Editing a minibinder against a bacterial RNA polymerase sigma factor

The target is an RNA polymerase sigma factor from Bacteria, and the binder is a 65-residue minibinder.

Target sequence: MEHDDREKDSDLIRLVKGGRREAFRPLVERYWARIKSLARRVVKIPELVEDICQETFLRAFEKIASFDLNREFAPWISKIAINLIGEHFRKAGQRLLLVPLDERLFSNSFPGPSEEVMGRMFVDECLERLPVGYRITFVLRHGMMFSYEEIAQVLDEPIGTVKVNLYRSRELIRNFLIRSQGEKASEGVK
Starting binder sequence: MSEEEMDELLTEVFQFNDKAREDNEELRKEIFELLARYFKAVDTDPEEADKLRDKIKNKIKEYRQ

This is the structural model for those sequences.
């Protein structure tokens, strides 16, 4: 660990703050795929996903002078990406619901799988069926491997809300998976 | 069954799905079926759930090697 040849995020950020703009390139290379993975799970138009990624890093570069070196870079840049995604939804006349308004948003009233899609891309299919706020929370936890505290800061939500949203997202996924297996089991297995 | 164990398993499955989705559809299907069995067992048969969780993790580990 202490013998890692790659520079730490904090060291690169220190160089950028000091005027060495080229030190930002390793940060872009380090985080591009992670930010793109987050964005594509919410925004389905590939060109818009690329635009969000580019703007995320442009804003990160513009704001990096004020970055607190005692904080982790990954949650910080993820928050910039989430804010940009929210701007996109507002411009389209939609609202990005990061916190469920009531129990109806928790309801799994969508139809179960009508095909064998689950055997091919089960995690992505399950994610597509989650309300967007639950989906983002799930991706931050399991895709970005953020702590509950980091997710709370990224989403500007209480940590208790993060825990409830994760619990509810897992229950929806559990119910979806159990329903799809029940349909396979009824196919005539004795 | 602890929330921490389920949380770790979901992270392993999510990371596997993101990295390996083009390589082996049969392994994905197998892990999906084991995960569904895990969710059926998690509240009613903790020993079976533990065995299923370990089996999923081992299959992912061996694929990545």
């Amino acid at each position: 660990m202490e013998h890692d040849d790659r520079e730490k995020d904090s060291d690169l950020i220190r160089l950028v703050k000091g005027g060495r703009r080229e030190a930002f390139r390793p940060l872009v290379e380090r985080y591009w795929a992670r930010i793109k993975s987050l964005a594509r799970r919410v925004v389905k138009i590939p060109e818009l996903v690329e635009d969000i990624c580019q703007e995320t890093f442009l804003r990160a570069f513009e704001k990096i002078a004020s970055f607190d070196l005692n904080r982790e870079f990954a949650p910080w840049i993820s928050k910039i990406a989430i804010n940009l995604i929210g701007e996109h939804f507002r411009k389209a006349g939609q609202r990005l619901l990061l916190v469920p308004l009531d129990e109806r948003l928790f309801s799994n009233s969508f139809p179960g799988p009508s095909e064998e899609v689950m055997g091919r891309m089960f995690v992505d299919e399950c994610l597509e069926r989650l309300p967007v706020g639950y989906r983002i929370t799930f991706v931050l936890r399991h895709g970005m491997m953020f702590s509950y505290e980091e997710i709370a800061q990224v989403l500007d939500e209480p940590i208790g809300t993060v825990k409830v949203n994760l619990y509810r997202s897992r229950e929806l996924i559990r119910n979806f998976l159990i329903r799809s297996q029940g349909e396979k089991a009824s196919e005539g297995v004795k | 069954m602890s929330e921490e164990e389920m949380d770790e398993l979901l992270t392993e499955v999510f990371q596997f799905n993101d990295k390996a989705r083009e390589d082996n559809e049969e392994l994905r299907k197998e892990i999906f079926e084991l995960l569904a069995r895990y969710f059926k067992a998690v509240d009613t048969d903790p020993e079976e759930a533990d065995k299923l969780r370990d089996k999923i993790k081992n299959k992912i580990k061996e694929y990545r090697q």

Nobody has measured how tightly any of these designs bind: the structures, the contacts and the verdicts on binding below are all computed predictions.

The first variant carried three edits: D to H at position 7, E to H at position 33 and D to N at position 43. In the starting design, D7 on the binder's first helix formed salt bridges with the target's R141 and R170. On the second helix, D43 formed one with the target's R174, while E33 only grazed Q181 and K184. The variant was predicted to diminish binding strongly, so the starting design remained the current lead. The model found no placement it could trust, so there were no new contacts to compare. A likely reason is the loss of negative charge opposite the target's arginines, though the three edits were not separated.

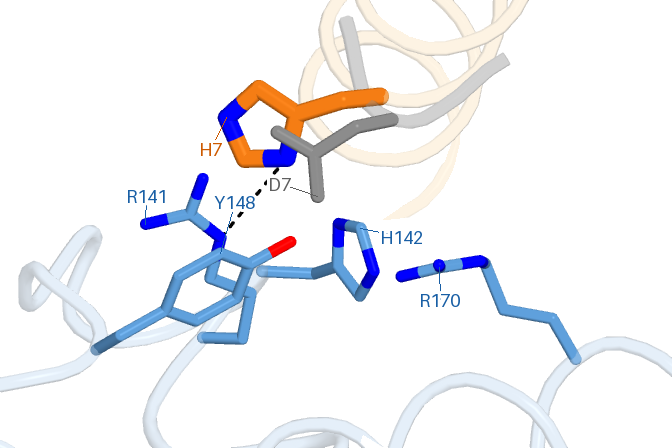
Close-up of D7H, with the old side chain in gray, the new one in orange and the target's R141, H142, Y148 and R170 in blue. Here and below, any dashes link polar atoms that lie close in one sampled model; a bond that most other predictions lack is treated as absent in the text.

The next variant changed only the second helix: I to L at position 31, F to I at position 32 and F to Y at position 39. I31 had no lasting contact with the target. F32 packed against the target's F122 and L177, and F39 lay against R174, L177 and I178, with its backbone hydrogen-bonded to R174. This variant, too, was predicted to diminish binding strongly, and the lead did not change. Again the pose was not reliable, so the contacts cannot explain the result or show which edit mattered.

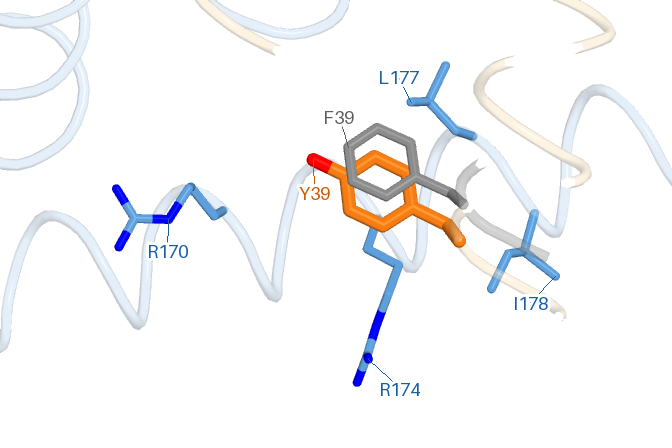
Close-up of F39Y beside the target's R170, R174, L177 and I178.

Then came L to E at position 10 and D to A at position 43. L10, on the first helix, packed on the target's H142 and R170, and D43 held its salt bridge with R174. Binding was predicted to diminish, and the lead stayed in place. E10 kept its packing and added a hydrogen bond to H142 and a salt bridge with R170, but A43 had no steady contact. D7 no longer packed on R170, and F39 lost its backbone hydrogen bond to R174. One plausible reading is that the new charge pair did not make up for the one lost at R174.

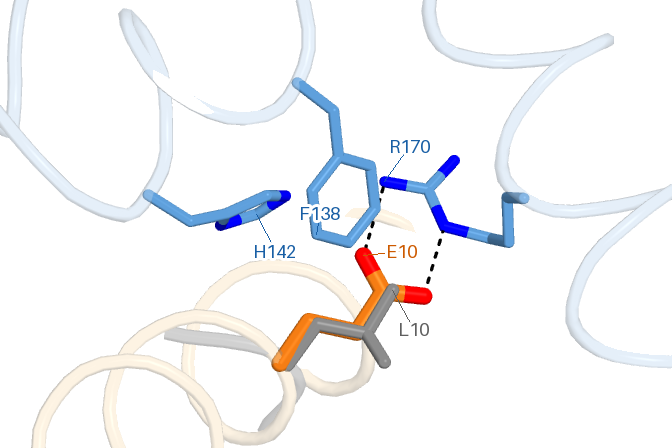
Close-up of L10E beside the target's F138, H142 and R170.

The following variant combined F to Y at position 14, D to Y at position 18 and V to L at position 42. F14, on the first helix, packed into a group of target residues including V123, L127, F138 and H142. D18 formed a salt bridge with the target's R41 but also sat near D124, which has the same negative charge. V42, late in the second helix, only brushed R174. Together these edits were predicted to boost binding, and the variant became the current lead. Y14 gave up R41 and L127 but reached V139. Y18 packed on R41, V123 and D124 and hydrogen-bonded to D124, while L42 now packed on R174. Replacing a repelled negative charge with a large aromatic side chain probably helped at position 18, but the edits were not tested apart.

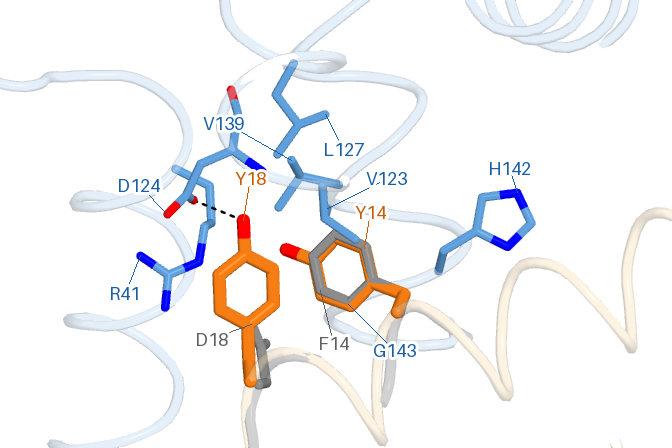
Close-up of F14Y and D18Y beside the target's R41, V123, D124, L127, V139, H142 and G143.

From that lead, the next variant took N to F at position 17, F to A at position 32 and E to Y at position 33. N17 packed on the target's V123, F32 on F122 and L177, and E33 had only a slight contact with Q181. The combination was predicted to boost binding and was carried forward as the new lead. F17 packed on both F122 and V123, A32 on M118 and F122, and Y33 lightly touched M118. E22, E25 and R28 also gained contacts with the target's G119 or R120. The added nonpolar surface at position 17 suits F122 and V123, which may be part of the reason.

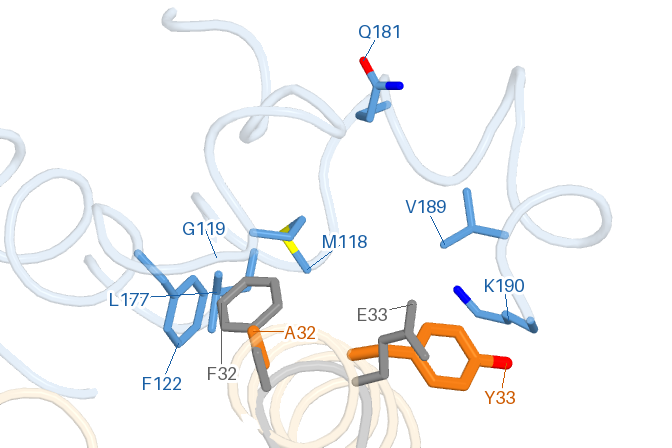
Close-up of F32A and E33Y beside target residues including M118, G119, F122, L177 and Q181.

Next, T became L at position 11 and Y became K at position 33. T11, on the first helix, hydrogen-bonded to the target's H142 through both its side chain and its backbone, and also packed on M145. Y33 touched M118 only lightly. Binding was predicted to diminish, so both edits were dropped. L11 kept M145 but lost both hydrogen bonds, and K33 gained a salt bridge with E115. Y18 also lost its contacts with V123 and D124. Since leucine's side chain cannot hydrogen-bond, the loss at H142 may have outweighed the new salt bridge.

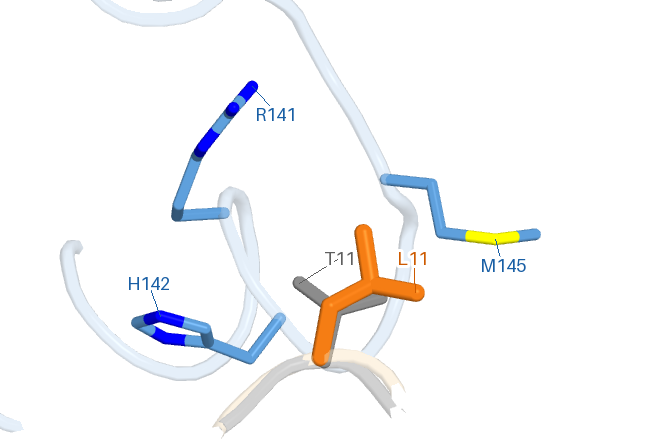
Close-up of T11L beside the target's R141, H142 and M145.

Another variant paired L to R at position 10 with E to W at position 22. L10 packed on the target's H142 and R170, and E22, in the loop between the helices, packed on R120. The pair was predicted to diminish binding strongly, and the lead stood. No dependable pose emerged. An arginine at position 10 would bring positive charge toward the target's R170, a possible cause, but the swap at position 22 could have contributed as well.

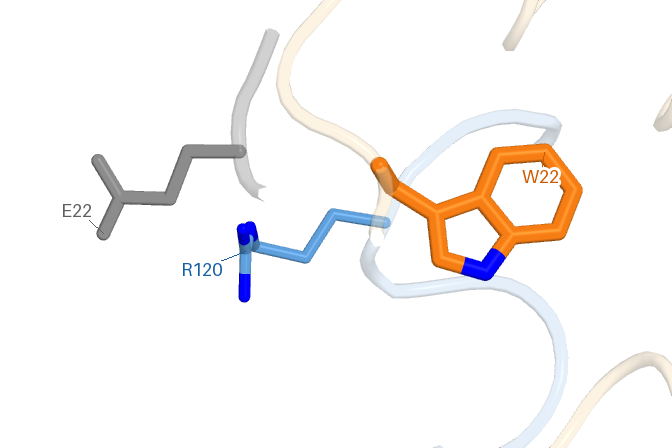
Close-up of E22W beside the target's R120, with the variant laid onto the earlier design's pose.

The edit T to L at position 11 was then tried again, this time with E to T at position 25. T11 still had its hydrogen bonds to H142. E25, at the start of the second helix, packed on the target's G119 and R120, and its side chain hydrogen-bonded to the backbone of R120. The variant was predicted to diminish binding strongly and was not kept. L11 packed on H142 and M145 without the hydrogen bonds, and T25 kept only G119. E22 and R28 also lost their packing on R120. Both edits gave up polar contacts, which probably counted against them, but their shares cannot be told apart.

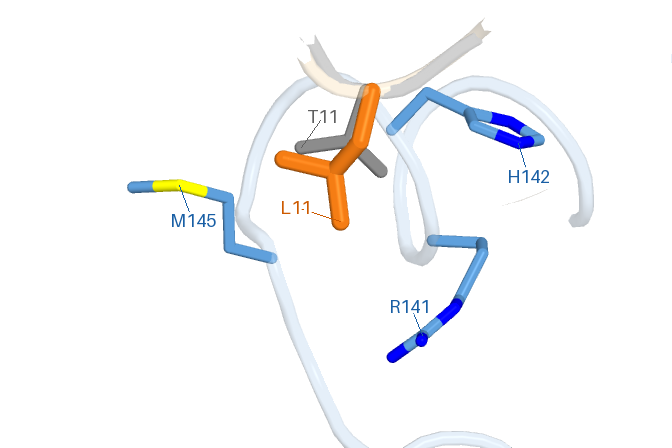
Close-up of T11L, here tested alongside E25T, beside the target's R141, H142 and M145.

The next variant made M to G at position 1 and A to V at position 36. M1 had no steady contact with the target, and A36, on the second helix, barely reached L177. Binding was predicted to improve, and this variant became the current lead. G1 still touched nothing steadily, while V36 packed on L177. L10 also gained F138, and K40 gained I178. The larger nonpolar side chain beside L177 is the likelier source of the boost, though the edit at position 1 was never tested alone.

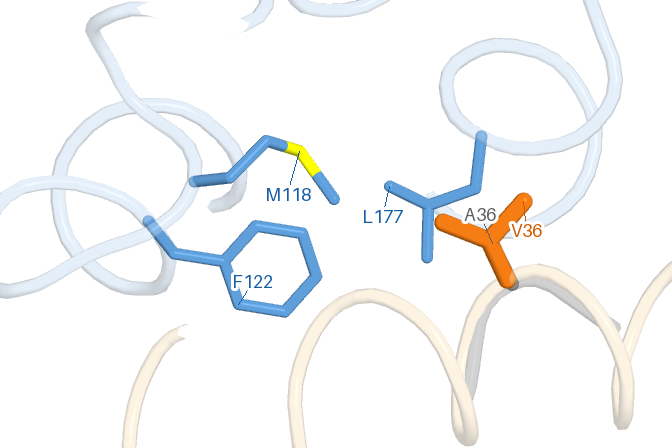
Close-up of A36V beside the target's M118, F122 and L177.

Position 36 was then enlarged further, from V to F, together with D to Q at position 43. V36 packed on L177, and D43 held its salt bridge with R174. The result was predicted to diminish binding, leaving the lead as it was. F36 touched more of the target, packing on L177, I178 and Q181, but Q43 only grazed R174. K40 lost I178, and L42 lost R174. Glutamine has no charge to pair with arginine, which may explain much of the drop, though the bulk of F36 could also have played a part.

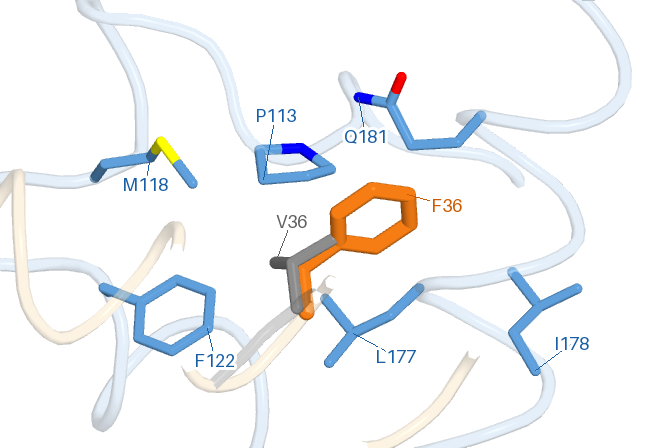
Close-up of V36F beside target residues including F122, L177, I178 and Q181.

Another variant took Y to N at position 18 and A to L at position 32. Y18 packed on R41, V123 and D124 and hydrogen-bonded to D124, while A32 packed on M118 and F122. Binding was predicted to diminish, and the lead was kept. N18 barely touched R41, and L32 kept F122 but not M118. Y14, V36 and F39 each gained a contact, while L10 lost F138 and E25 lost its contacts with G119 and the backbone of R120. The loss of tyrosine's large aromatic surface is a reasonable explanation, with the edit at position 32 a possible contributor.

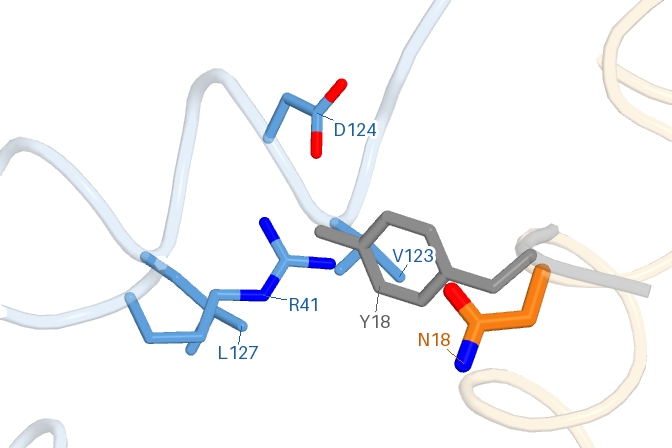
Close-up of Y18N beside the target's R41, V123, D124 and L127.

Three second-helix residues changed next: Y to D at position 33, V to A at position 36 and L to V at position 42. In the lead, they packed on M118, L177 and R174 respectively. The variant was predicted to diminish binding and was set aside. D33 only brushed Q181, A36 packed on Q181 instead of L177, and V42 scarcely touched R174. E22 gained a salt bridge with R120, but K40 lost I178. All three edits reduced nonpolar surface, which probably cost more than the new salt bridge returned.

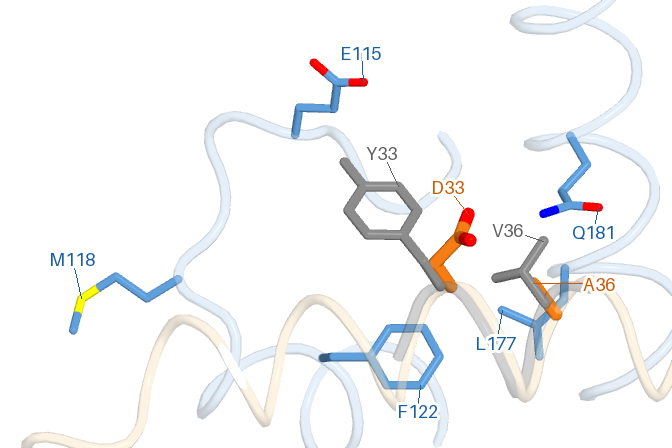
Close-up of Y33D and V36A beside the target's E115, M118, F122, L177 and Q181.

The next pair was E to D at position 3 and E to N at position 22. E3, near the start of the first helix, formed a salt bridge with the target's R170, and E22 touched R120 only lightly. Binding was predicted to stay about the same, so the lead was not replaced. D3 merely grazed R170, N22 was as lightly placed as E22, and L42 lost its packing on R174. Aspartate's shorter side chain may account for the lost salt bridge, which seems to have mattered little to the prediction.

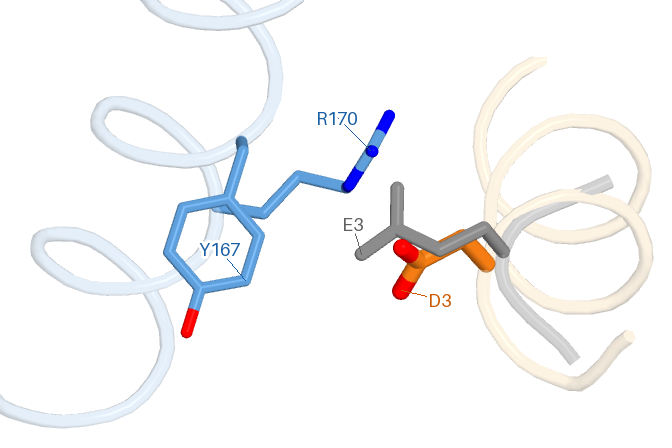
Close-up of E3D beside the target's Y167 and R170.

Three first-helix edits followed: D to A at position 7, Y to F at position 14 and Y to V at position 18. D7 had its salt bridges with R141 and R170, Y14 packed on V123, F138, H142 and G143, and Y18 had its contacts with R41, V123 and D124. The combination was predicted to diminish binding strongly, and the lead remained. A7 packed on R170 and its backbone hydrogen-bonded to H142, but the salt bridges were gone. F14 exchanged H142 and G143 for L127, and V18 barely touched S37 and R41. The lost charge at position 7 and lost aromatic surface at position 18 both probably hurt, in proportions that remain unknown.

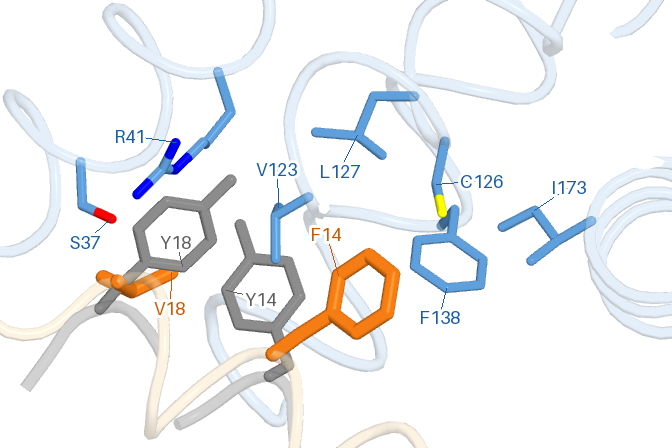
Close-up of Y14F and Y18V beside target residues including S37, R41, V123, L127 and F138.

Next came E to T at position 25, L to A at position 35 and D to S at position 43. E25 held G119 and R120, L35 packed on F122, and D43 formed its salt bridge with R174. Binding was predicted to diminish, and none of the edits was adopted. T25 kept only G119, A35 still packed on F122, and S43 made a hydrogen bond to R174. K29 gained a salt bridge with E115, but R28, K40 and L42 each lost a contact. Serine carries no charge, so weaker pairing with R174 is one likely cause among several.

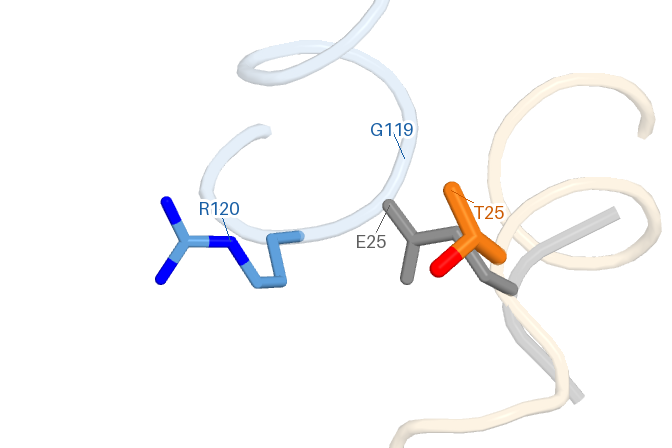
Close-up of E25T beside the target's G119 and R120.

The last variant joined Q to K at position 15 with Y to N at position 18. Q15's side chain hydrogen-bonded to the backbone of the target's H142 and G143 and packed on M145, and Y18 kept its contacts with R41, V123 and D124. The pair was predicted to diminish binding strongly, so the lead stood. K15 barely touched M145, and N18 barely touched S37 and R41. E25 also lost its hydrogen bond to the backbone of R120. Losing contacts at two neighboring parts of the first helix fits the result, but does not divide the blame.

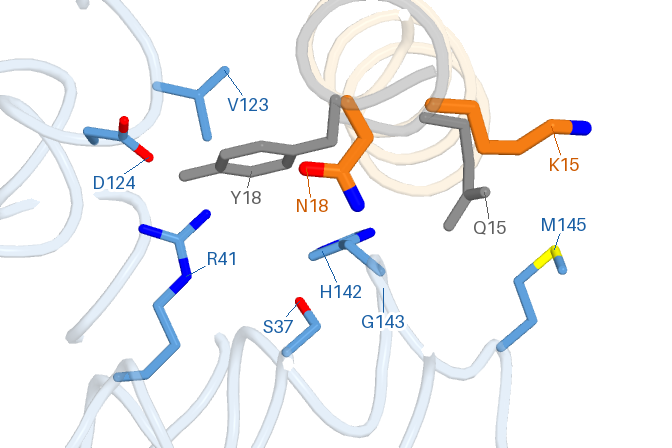
Close-up of Q15K and Y18N beside target residues including R41, V123, D124, H142, G143 and M145.

The best design was therefore the variant that introduced G1 and V36. It also carried Y14, F17, Y18, A32, Y33 and L42 from earlier rounds, and was predicted to boost binding strongly relative to the starting design.

Final binder sequence: GSEEEMDELLTEVYQFFYKAREDNEELRKEIAYLLVRYFKALDTDPEEADKLRDKIKNKIKEYRQ

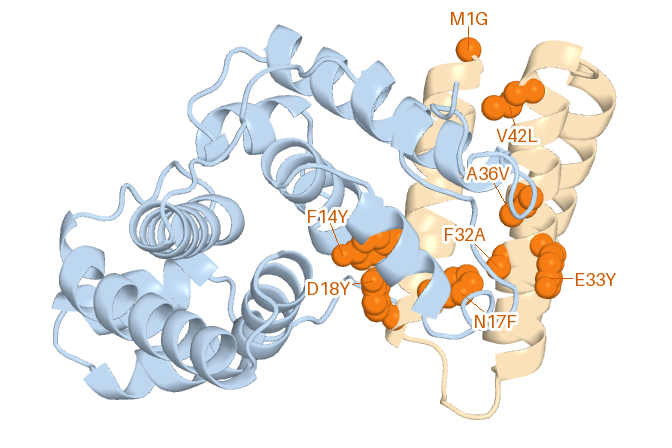
The whole final complex, with the target in pale blue, the binder in pale orange and the side chains that differ from the start as orange spheres.

Taken together, the predictions favor a binder that places negative charge opposite the target's arginines. D7 faces R141 and R170, and D43 faces R174. Every replacement tried at either position came in a variant predicted to bind less well, though always with other edits. E3 seems more forgiving, since shortening it to aspartate left the prediction about the same.

On the first helix, the predictions favor a large aromatic at position 18, beside R41, V123 and D124. Tyrosine arrived there in an improved variant, and asparagine or valine appeared only in weaker ones. Phenylalanine at position 17 suits F122 and V123, and tyrosine is the better supported choice at position 14, though neither was tested alone. Leucine at position 10 looks preferable to either charge tried. Near H142, T11 and Q15 appear worth keeping for their hydrogen bonds.

On the second helix, the predictions favor modest nonpolar side chains in some places and larger ones in others: alanine at position 32, valine at position 36 against L177, and leucine at position 42 beside R174. Tyrosine at position 33 looks better than the charged residues tried, and F39 and E25 are best left alone on present evidence.

What to avoid, on these predictions, is giving up the acidic residues that face arginines, shrinking Y18, or trading the hydrogen bonds at H142 for nonpolar bulk. More contact is not always better, as F36 showed when it touched more of the target in a weaker variant. Because most edits were tested in groups, these remain leanings to check one edit at a time.